Fitting a Nanobody to the Strands of a DUF736 Protein

How does a binder grip a surface where charged and oily groups lie side by side? The site on this DUF736 family protein from Hyphomicrobiales is built largely of strands, with acidic and basic side chains around an isoleucine and a phenylalanine. Covering nonpolar atoms is usually favorable, but any polar group that loses its water needs a new partner.

The target sequence is MADMTNYIRFNGDELSGNLASLNYDIDVIGERFHSDNEKAPLFRLFGSSPRGRKIEIGGIWQKVSQKEKPYYTLSVNTGFGKINANLGR

The starting nanobody is QVQLVESGGALVQPGGSLRLSCAASGFTSKNALLRWYRQAPGKEREWVAGMWRGSDDTSYEDSVKGRFTISRDDARNTVYLQMNSLKPEDTAVYYCNVFTIDNYWGQGTQVTVSS

Co-folded model of the target and the binder:
């Protein structure tokens, strides 16, 4: 059975996904964060420690490109380094 | 309030099979990661298997792939772990876990694989 990796799935105010590489494989859950601060993340992201404890690992932000097109960025600390990615939507 | 109750742990011989159950009540999140963990005496608790609620996506720790199958029955709010080809190293307390924005654990059920 194939395992799905490296995806983010939005479902309203909730988020699920996975981030994986050679050194990590983290199932992620997230919840929309409501804030008046424009620098605050749109979603807070959580993973699990090896023993299964909930750990806040980063967030998703909405940004605007130089061409005025909105896009989403992800920033997460994996414990093996910080990753940043554009989500392409 | 969320409650998780595991059952099905037993003493079995190597090569045997068991099915663990986890009855869940009280959670309402659309996204929930349903997981099994295990902890052998003197060792750290470790992840065994997971699946998203409302999805067929499953994942397994390498040492159990092909032998264990996680599943669910949404009508009964129950998560299962079918364990086949059991080995002595599978001996552990098995914990049900539901990971949402909150993190819920059951009390555990003992599995012992020994001749």
């Amino acid at each position: 059975m194939a395992d799905m990796t490296n995806y983010i799935r939005f479902n309203g105010d909730e988020l699920s996904g996975n981030l994986a590489s050679l050194n990590y494989d983290i199932d992620v859950i997230g919840e929309r964060f409501h804030s008046d601060n424009e620098k605050a993340p749109l979603f807070r992201l959580f993973g699990s420690s090896p023993r299964g404890r909930k750990i806040e690992i980063g967030g998703i932000w909405q940004k605007v490109s130089q061409k005025e097109k909105p896009y989403y960025t992800l920033s997460v600390n994996t414990g093996f380094g910080k990753i940043n990615a554009n989500l392409g939507r | 309030q969320v409650q998780l109750v595991e059952s099905g742990g037993a003493l079995v011989q190597p090569g045997g099979s068991l099915r663990l159950s986890c009855a869940a009540s009280g959670f309402t999140s659309k996204n929930a990661l349903l997981r099994w963990y295990r902890q052998a005496p003197g060792k750290e608790r470790e992840w065994v298997a997971g699946m998203w609620r409302g999805s067929d996506d499953t994942s397994y720790e390498d040492s159990v792939k092909g032998r264990f199958t996680i599943s669910r029955d949404d009508a009964r709010n129950t998560v299962y772990l079918q364990m086949n080809s059991l080995k002595p190293e599978d001996t552990a307390v098995y914990y049900c876990n539901v990971f949402t924005i909150d993190n819920y654990w059951g009390q555990g059920t003992q599995v012992t694989v020994s001749s």

Numbering runs sequentially along each chain and follows no antibody scheme. Every structure and outcome here is a prediction, with no measurement of binding behind it. Substitutions are always in the binder, and each mutant is made from and compared with the best design so far, initially the starting nanobody.

What happens with T58S, F99P and I101V together? T58 in CDR2 grazes target D3. In CDR3, F99 rests against target I29, F46, G47 and K54, while I101 meets target E31 and F46 and makes a backbone hydrogen bond to K54. The mutant is far inferior by the score, with no reliable placement on the target. Proline removes an aromatic ring and constrains the backbone, a plausible cause, though the other substitutions may contribute.

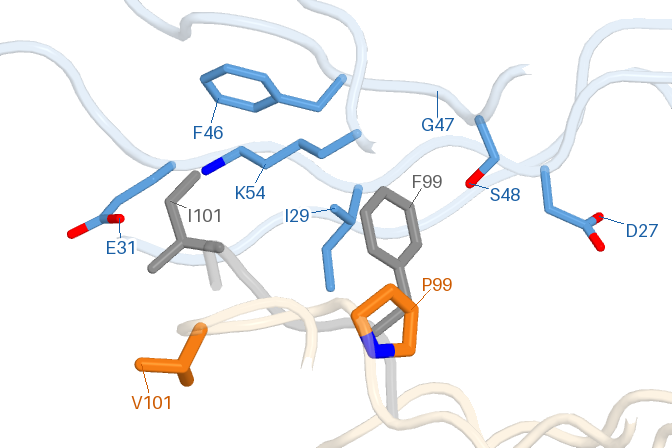
F99P and I101V near target I29, F46 and K54, with the mutant laid onto the earlier pose, old side chains gray, new ones orange and target residues blue. Here and below, any dashes link polar atoms that lie close in one sampled model; the text follows the consensus of the predictions, so the two can differ.

How about N31K, D57E and N103S? N31 in CDR1 hydrogen-bonds to target E14, D57 in CDR2 brushes target M4, and N103 in CDR3 bonds to the target G52 backbone and touches K54. This set underperforms badly in silico and yields no trustworthy pose. Lysine near a glutamate sounds attractive, but its effect cannot be separated from the others.

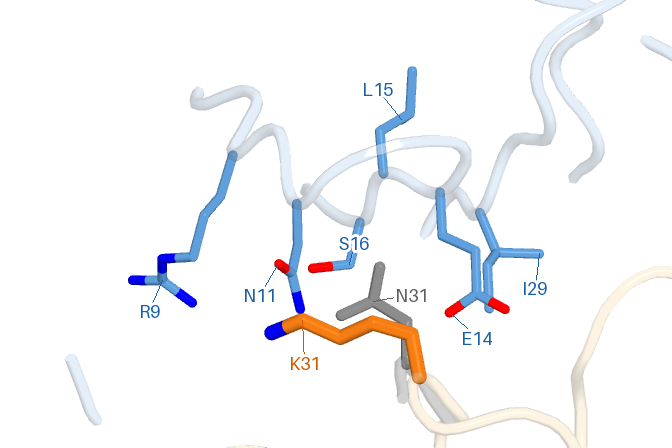
N31K beside target E14, L15 and S16.

Can the binder take S29F, K30P and F99Y? In CDR1, S29 skims target E14 and K30 makes a backbone hydrogen bond to it, while F99 covers the patch around target I29 and F46. The result is far inferior by the score, and its position is uncertain. Proline may distort CDR1, or tyrosine's hydroxyl may lack a partner.

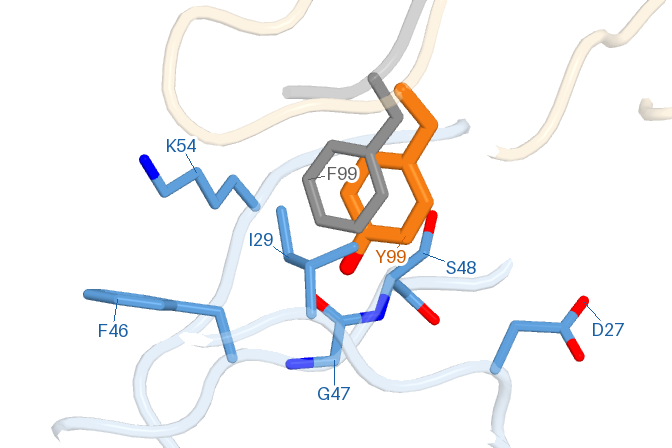
F99Y near target I29, F46 and G47.

What does T100S do alone? T100 in CDR3 has only a glancing contact with target I29. The score is essentially unchanged, and the starting design stays. Serine lightly touches target I29 and K54, so threonine's methyl group seems to matter little here.

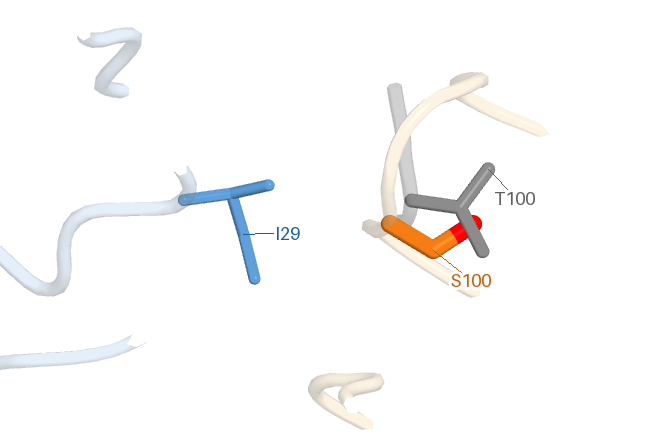
T100S next to target I29.

What if N31V replaces an amide with a hydrocarbon? N31 lies against target E14, hydrogen-bonding through both backbone and side chain. The mutant outperforms the start by a wide margin in silico and becomes the best design so far. Valine keeps the backbone bond and nestles against target E14, L15 and S16, while binder K30 gains contact with target N11 and E14. The closer nonpolar fit probably outweighs an exposed hydrogen bond that water could supply equally well.

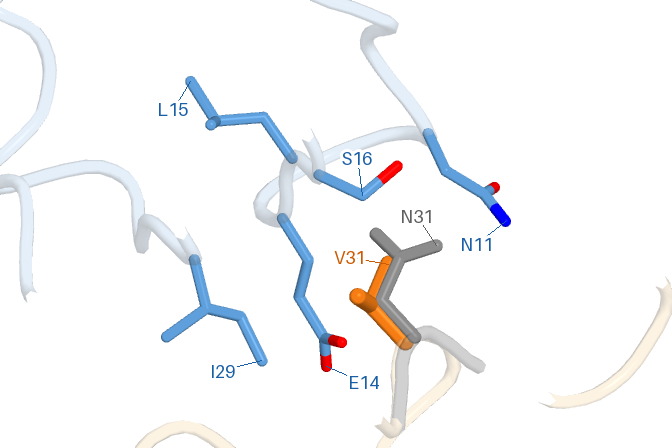
N31V against target E14, L15 and S16.

Now what of D57V, T100S and I101V? D57 grazes target A2 and M4, T100 grazes target I29, and I101 touches target E31 and bonds through its backbone to K54. The mutant is superior by the score, and all three substitutions are carried forward. V57 leans on target D3, S100 gains a backbone hydrogen bond to target K54, and V101 keeps its own while now touching target E14. Removing a negative charge near D3 may help, as may a better-seated CDR3, but no single change can claim the gain.

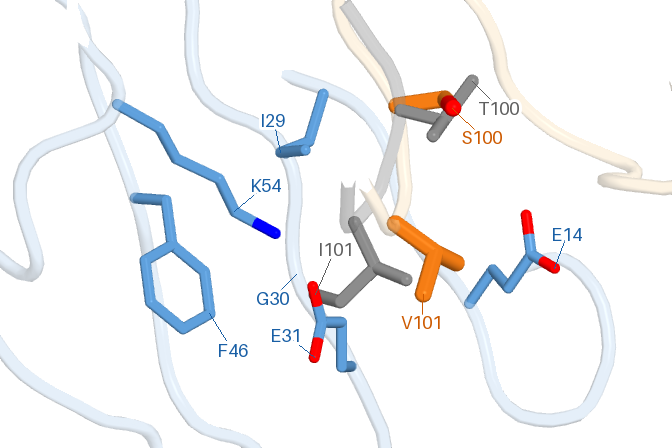
I101V and T100S among target E14, I29, E31 and K54.

How does K30S fare? K30 lies along target N11 and E14, with a backbone bond to E14. It underperforms in silico. Serine keeps that bond and adds hydrogen bonds to both residues, and binder S29 also bonds to target E14. Apparently these do not replace lysine's long chain and its positive charge beside an acid.

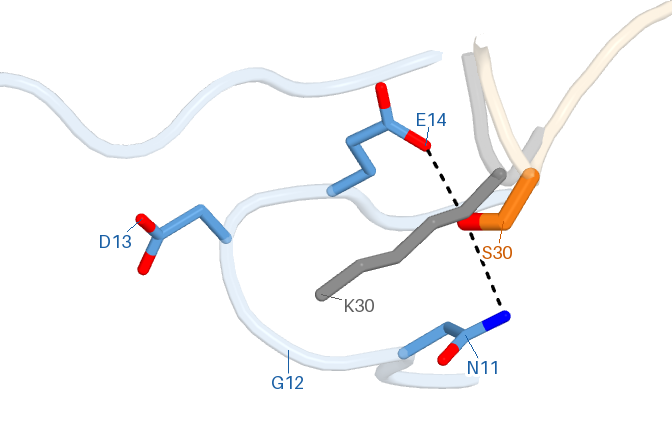
K30S near target N11 and E14.

Is there room for S29L, S100R and N103Y? S29 skims target E14, S100 bonds through its backbone to target K54, and N103 meets target G52 and K54. The mutant is far inferior by the score, with no dependable pose. Each new side chain is larger and arginine brings positive charge near K54, so crowding or repulsion is possible.

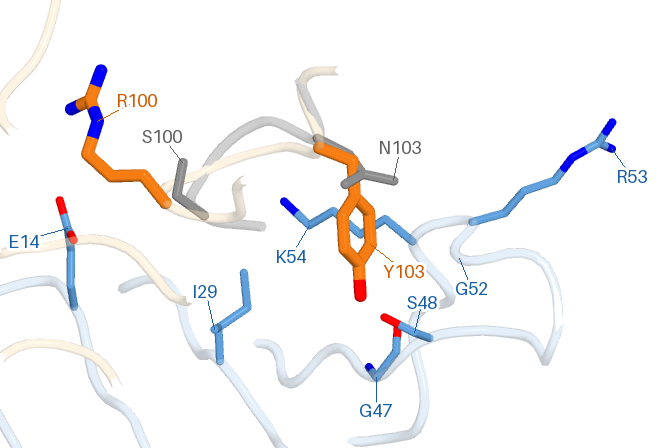
N103Y and S100R near target G52, R53 and K54, with the mutant laid onto the earlier pose.

What follows from V31N, F99P and D102N? V31 contacts target E14 through S16, F99 covers target I29 and F46, and D102 in CDR3 brushes target K54. In silico the mutant underperforms severely and cannot be placed with confidence. Undoing the helpful valine probably costs something, and losing the ring may add to it.

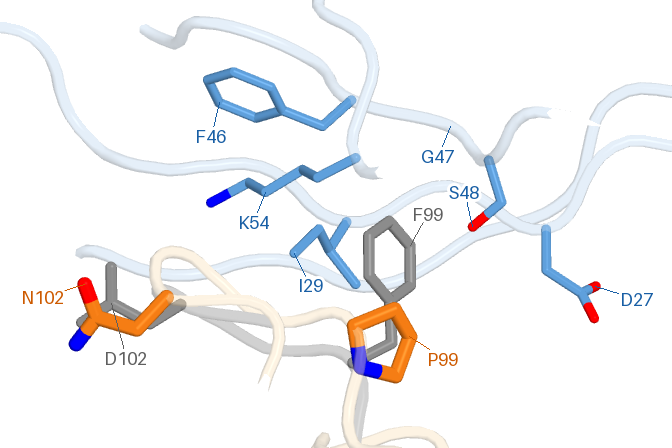
F99P and D102N near target I29, F46 and K54, with the mutant laid onto the earlier pose.

Suppose K30N, R35Q and F99N install amides? K30 lies along target N11 and E14, R35 in CDR1 hydrogen-bonds to target S48, and F99 sits on the nonpolar patch. The outcome is far inferior by the score, without a credible pose. Shorter side chains may fall short of their partners at any of these positions.

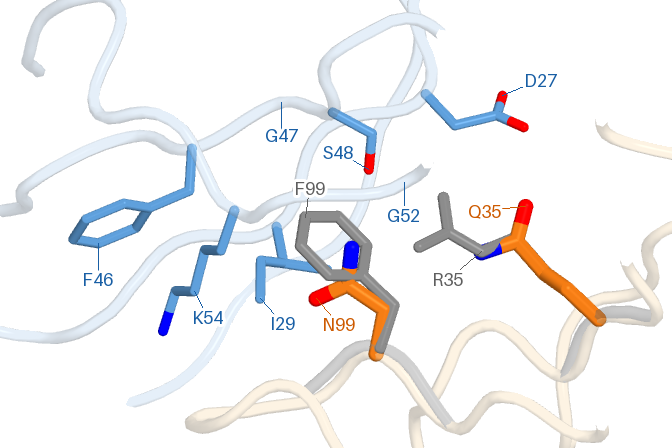
F99N and R35Q near target I29, F46 and S48, with the mutant laid onto the earlier pose.

What about K30N with D102Y and N103F? K30 contacts target N11 and E14, D102 grazes target K54, and N103 touches K54 and bonds to the target G52 backbone. The mutant underperforms heavily in silico. N30 keeps only its backbone bond, Y102 finds no lasting partner, and F103 lies against target G52, R53 and K54 without the hydrogen bond. Binder V31 trades target L15 for N11. The added aromatic contact seems insufficient to offset the losses.

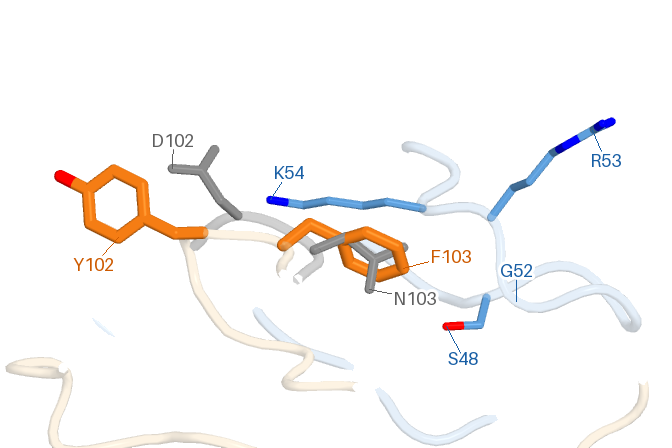
N103F and D102Y beside target G52, R53 and K54.

How much does S100N change? The backbone of S100 hydrogen-bonds to target K54. This lone substitution is far inferior by the score. Asparagine loses the bond and only skims target I29 and K54. Binder K30 and V101 also lose their packing against target E14, and V31 leaves target L15. Since serine and threonine are both tolerated, the longer amide may shift CDR3 and loosen neighboring contacts.

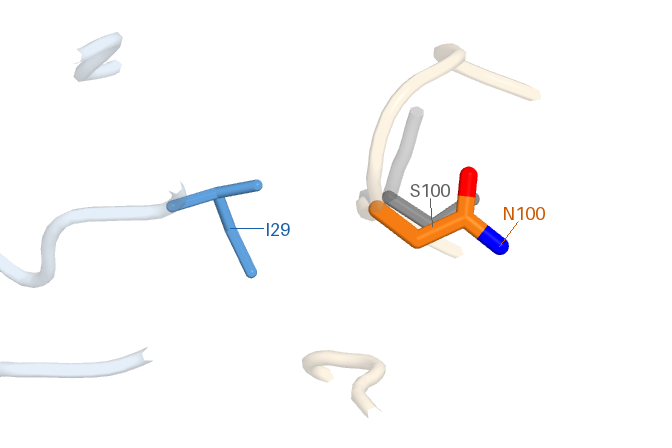
S100N next to target I29.

Where do S29G, L33F and F99Y lead? S29 brushes target E14, L33 in CDR1 rests on target D27, and F99 covers target I29 and F46. The mutant underperforms greatly in silico, and no convincing pose emerges. Larger side chains at 33 and 99 could crowd each other, and glycine could loosen CDR1, but the cause is unresolved.

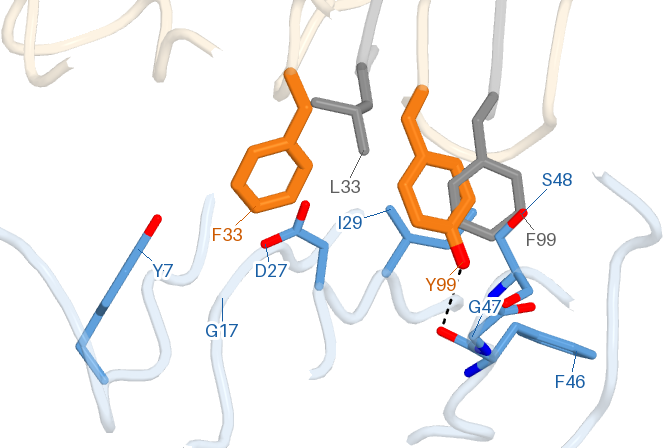
F99Y and L33F near target D27, I29 and F46.

What happens when R35L removes a charge? R35 hydrogen-bonds to target S48. By the score, the mutant is far inferior. Leucine makes no persistent target contact, although binder F99 now touches S48. Arginine's reach and hydrogen-bonding tip probably both matter.

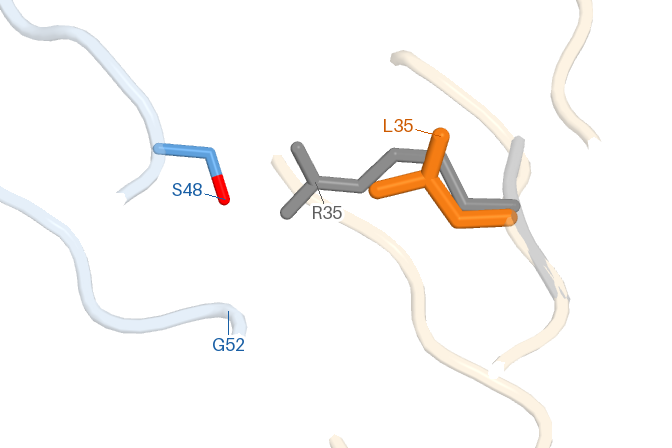
R35L near target S48 and G52.

And S29N, S100D and V101I? S29 grazes target E14, S100 and V101 make backbone bonds to target K54, and V101 also touches E14. The combination underperforms sharply in silico. N29 still only grazes, I101 keeps its bond and returns to target E31 and F46, and D100 loses its bond. Aspartate resembles asparagine in shape, which makes position 100 a likely contributor despite the opposite charge on K54.

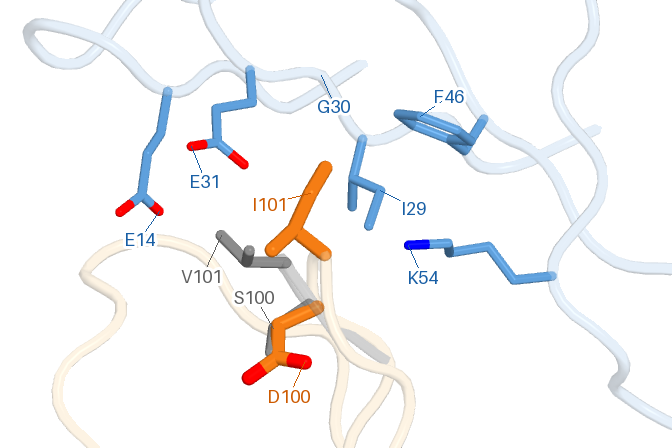
V101I and S100D among target E14, E31, F46 and K54.

How does L33N compare? L33 rests against target D27. The mutant is inferior by the score. Asparagine hardly reaches D27, and a new contact between binder V57 and target A2 does not compensate. Leucine likely fills this space better, even beside an acidic residue.

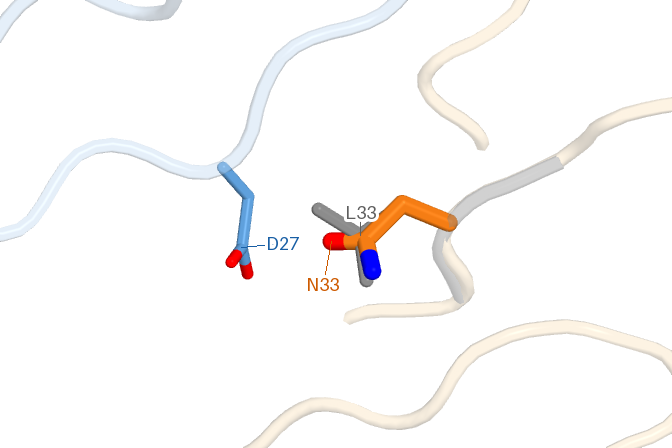
L33N beside target D27.

What comes of V31N, V57D and F99K? V31 contacts target E14 through S16, V57 touches target D3, and F99 covers target I29, F46, G47 and K54. The mutant is far inferior by the score, with its placement unresolved. Besides the two reversions, it puts a positive charge by a nonpolar patch and a target lysine, which is probably unfavorable.

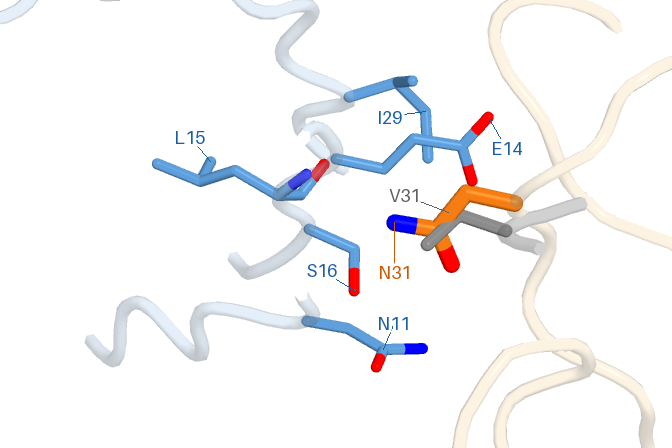
V31N near target E14, L15 and S16.

What does K30Q, long but neutral, do? K30 lies along target N11 and E14. It underperforms in silico. Glutamine keeps the N11 contact and the backbone bond but no longer lies against E14, while binder V31 gains target I29. As with serine, lost charge or lost packing at E14 could explain the decline.

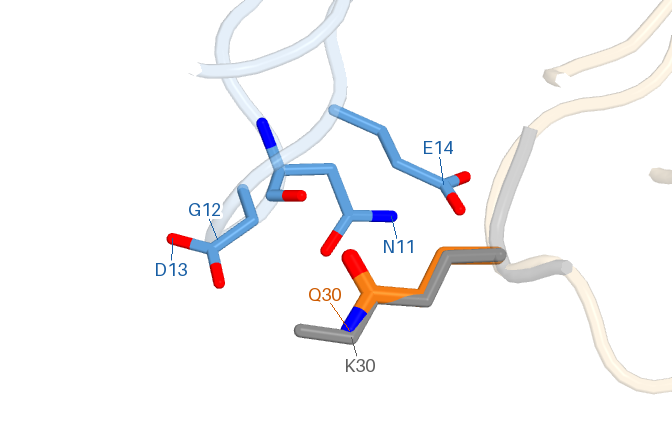
K30Q near target N11 and E14.

What if V31N and V57D come with F99P? The valines touch target E14 through S16 and target D3, respectively, and F99 covers the nonpolar patch. This mutant is far inferior by the score and has no reliable pose. The loss of nonpolar contact across all the CDRs is a reasonable, though unproven, explanation.

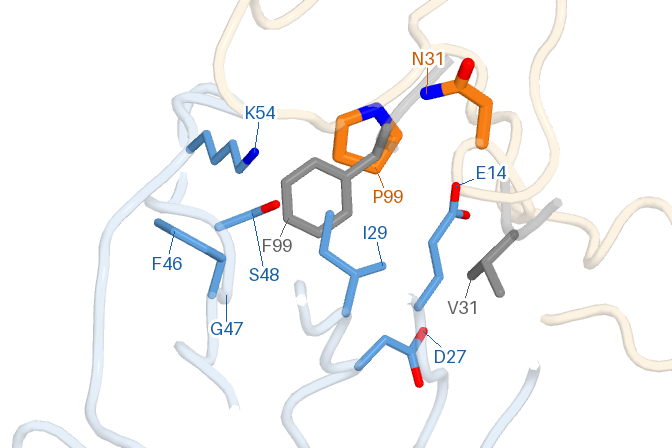
V31N and F99P near target E14, I29 and F46, with the mutant laid onto the earlier pose.

The best design overall carries N31V, D57V, T100S and I101V. It is far superior to the start by the score, and its predicted interface is moderately confident.

Its sequence is QVQLVESGGALVQPGGSLRLSCAASGFTSKVALLRWYRQAPGKEREWVAGMWRGSDVTSYEDSVKGRFTISRDDARNTVYLQMNSLKPEDTAVYYCNVFSVDNYWGQGTQVTVSS

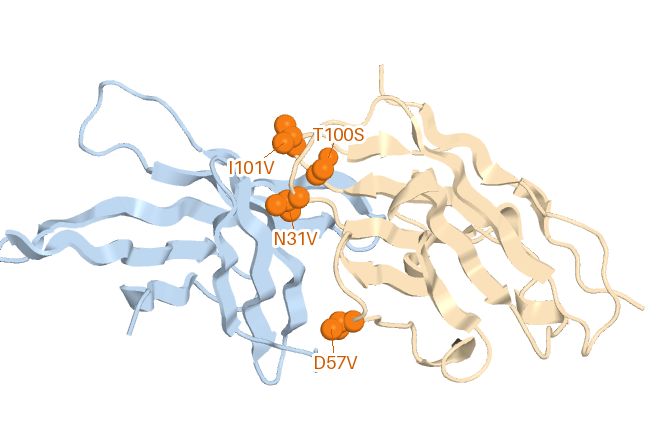
The whole final complex, with the target pale blue, the binder pale orange and side chains that differ from the start as orange spheres.

So what does this target want? In CDR1, the predictions favor lysine at 30 along target N11 and E14, a compact nonpolar valine at 31 against target E14 through S16, leucine at 33 over target D27, and arginine at 35 reaching target S48. In CDR3 they favor a small residue at 100, with backbone bonds from 100 and 101 to target K54. Valines at 57 and 101 are supported only as part of a group.

The best design also keeps F99 over target I29 and F46, and N103 bonded to the target G52 backbone. Every mutant altering either fares far worse, though always with other substitutions present. Binder W52 covers target S16, D27 and I29, and framework residues Y37, E44, R45 and W105 surround target R51 and G52, with a salt bridge from E44 to R51, but none of these is varied.

The predictions argue against trading the side chains at 30, 31 or 33 for small polar ones, removing the polar reach at 35, or placing asparagine at 100. At this site they favor close packing around backbone hydrogen bonds, and extra side-chain hydrogen bonds do not necessarily improve a design.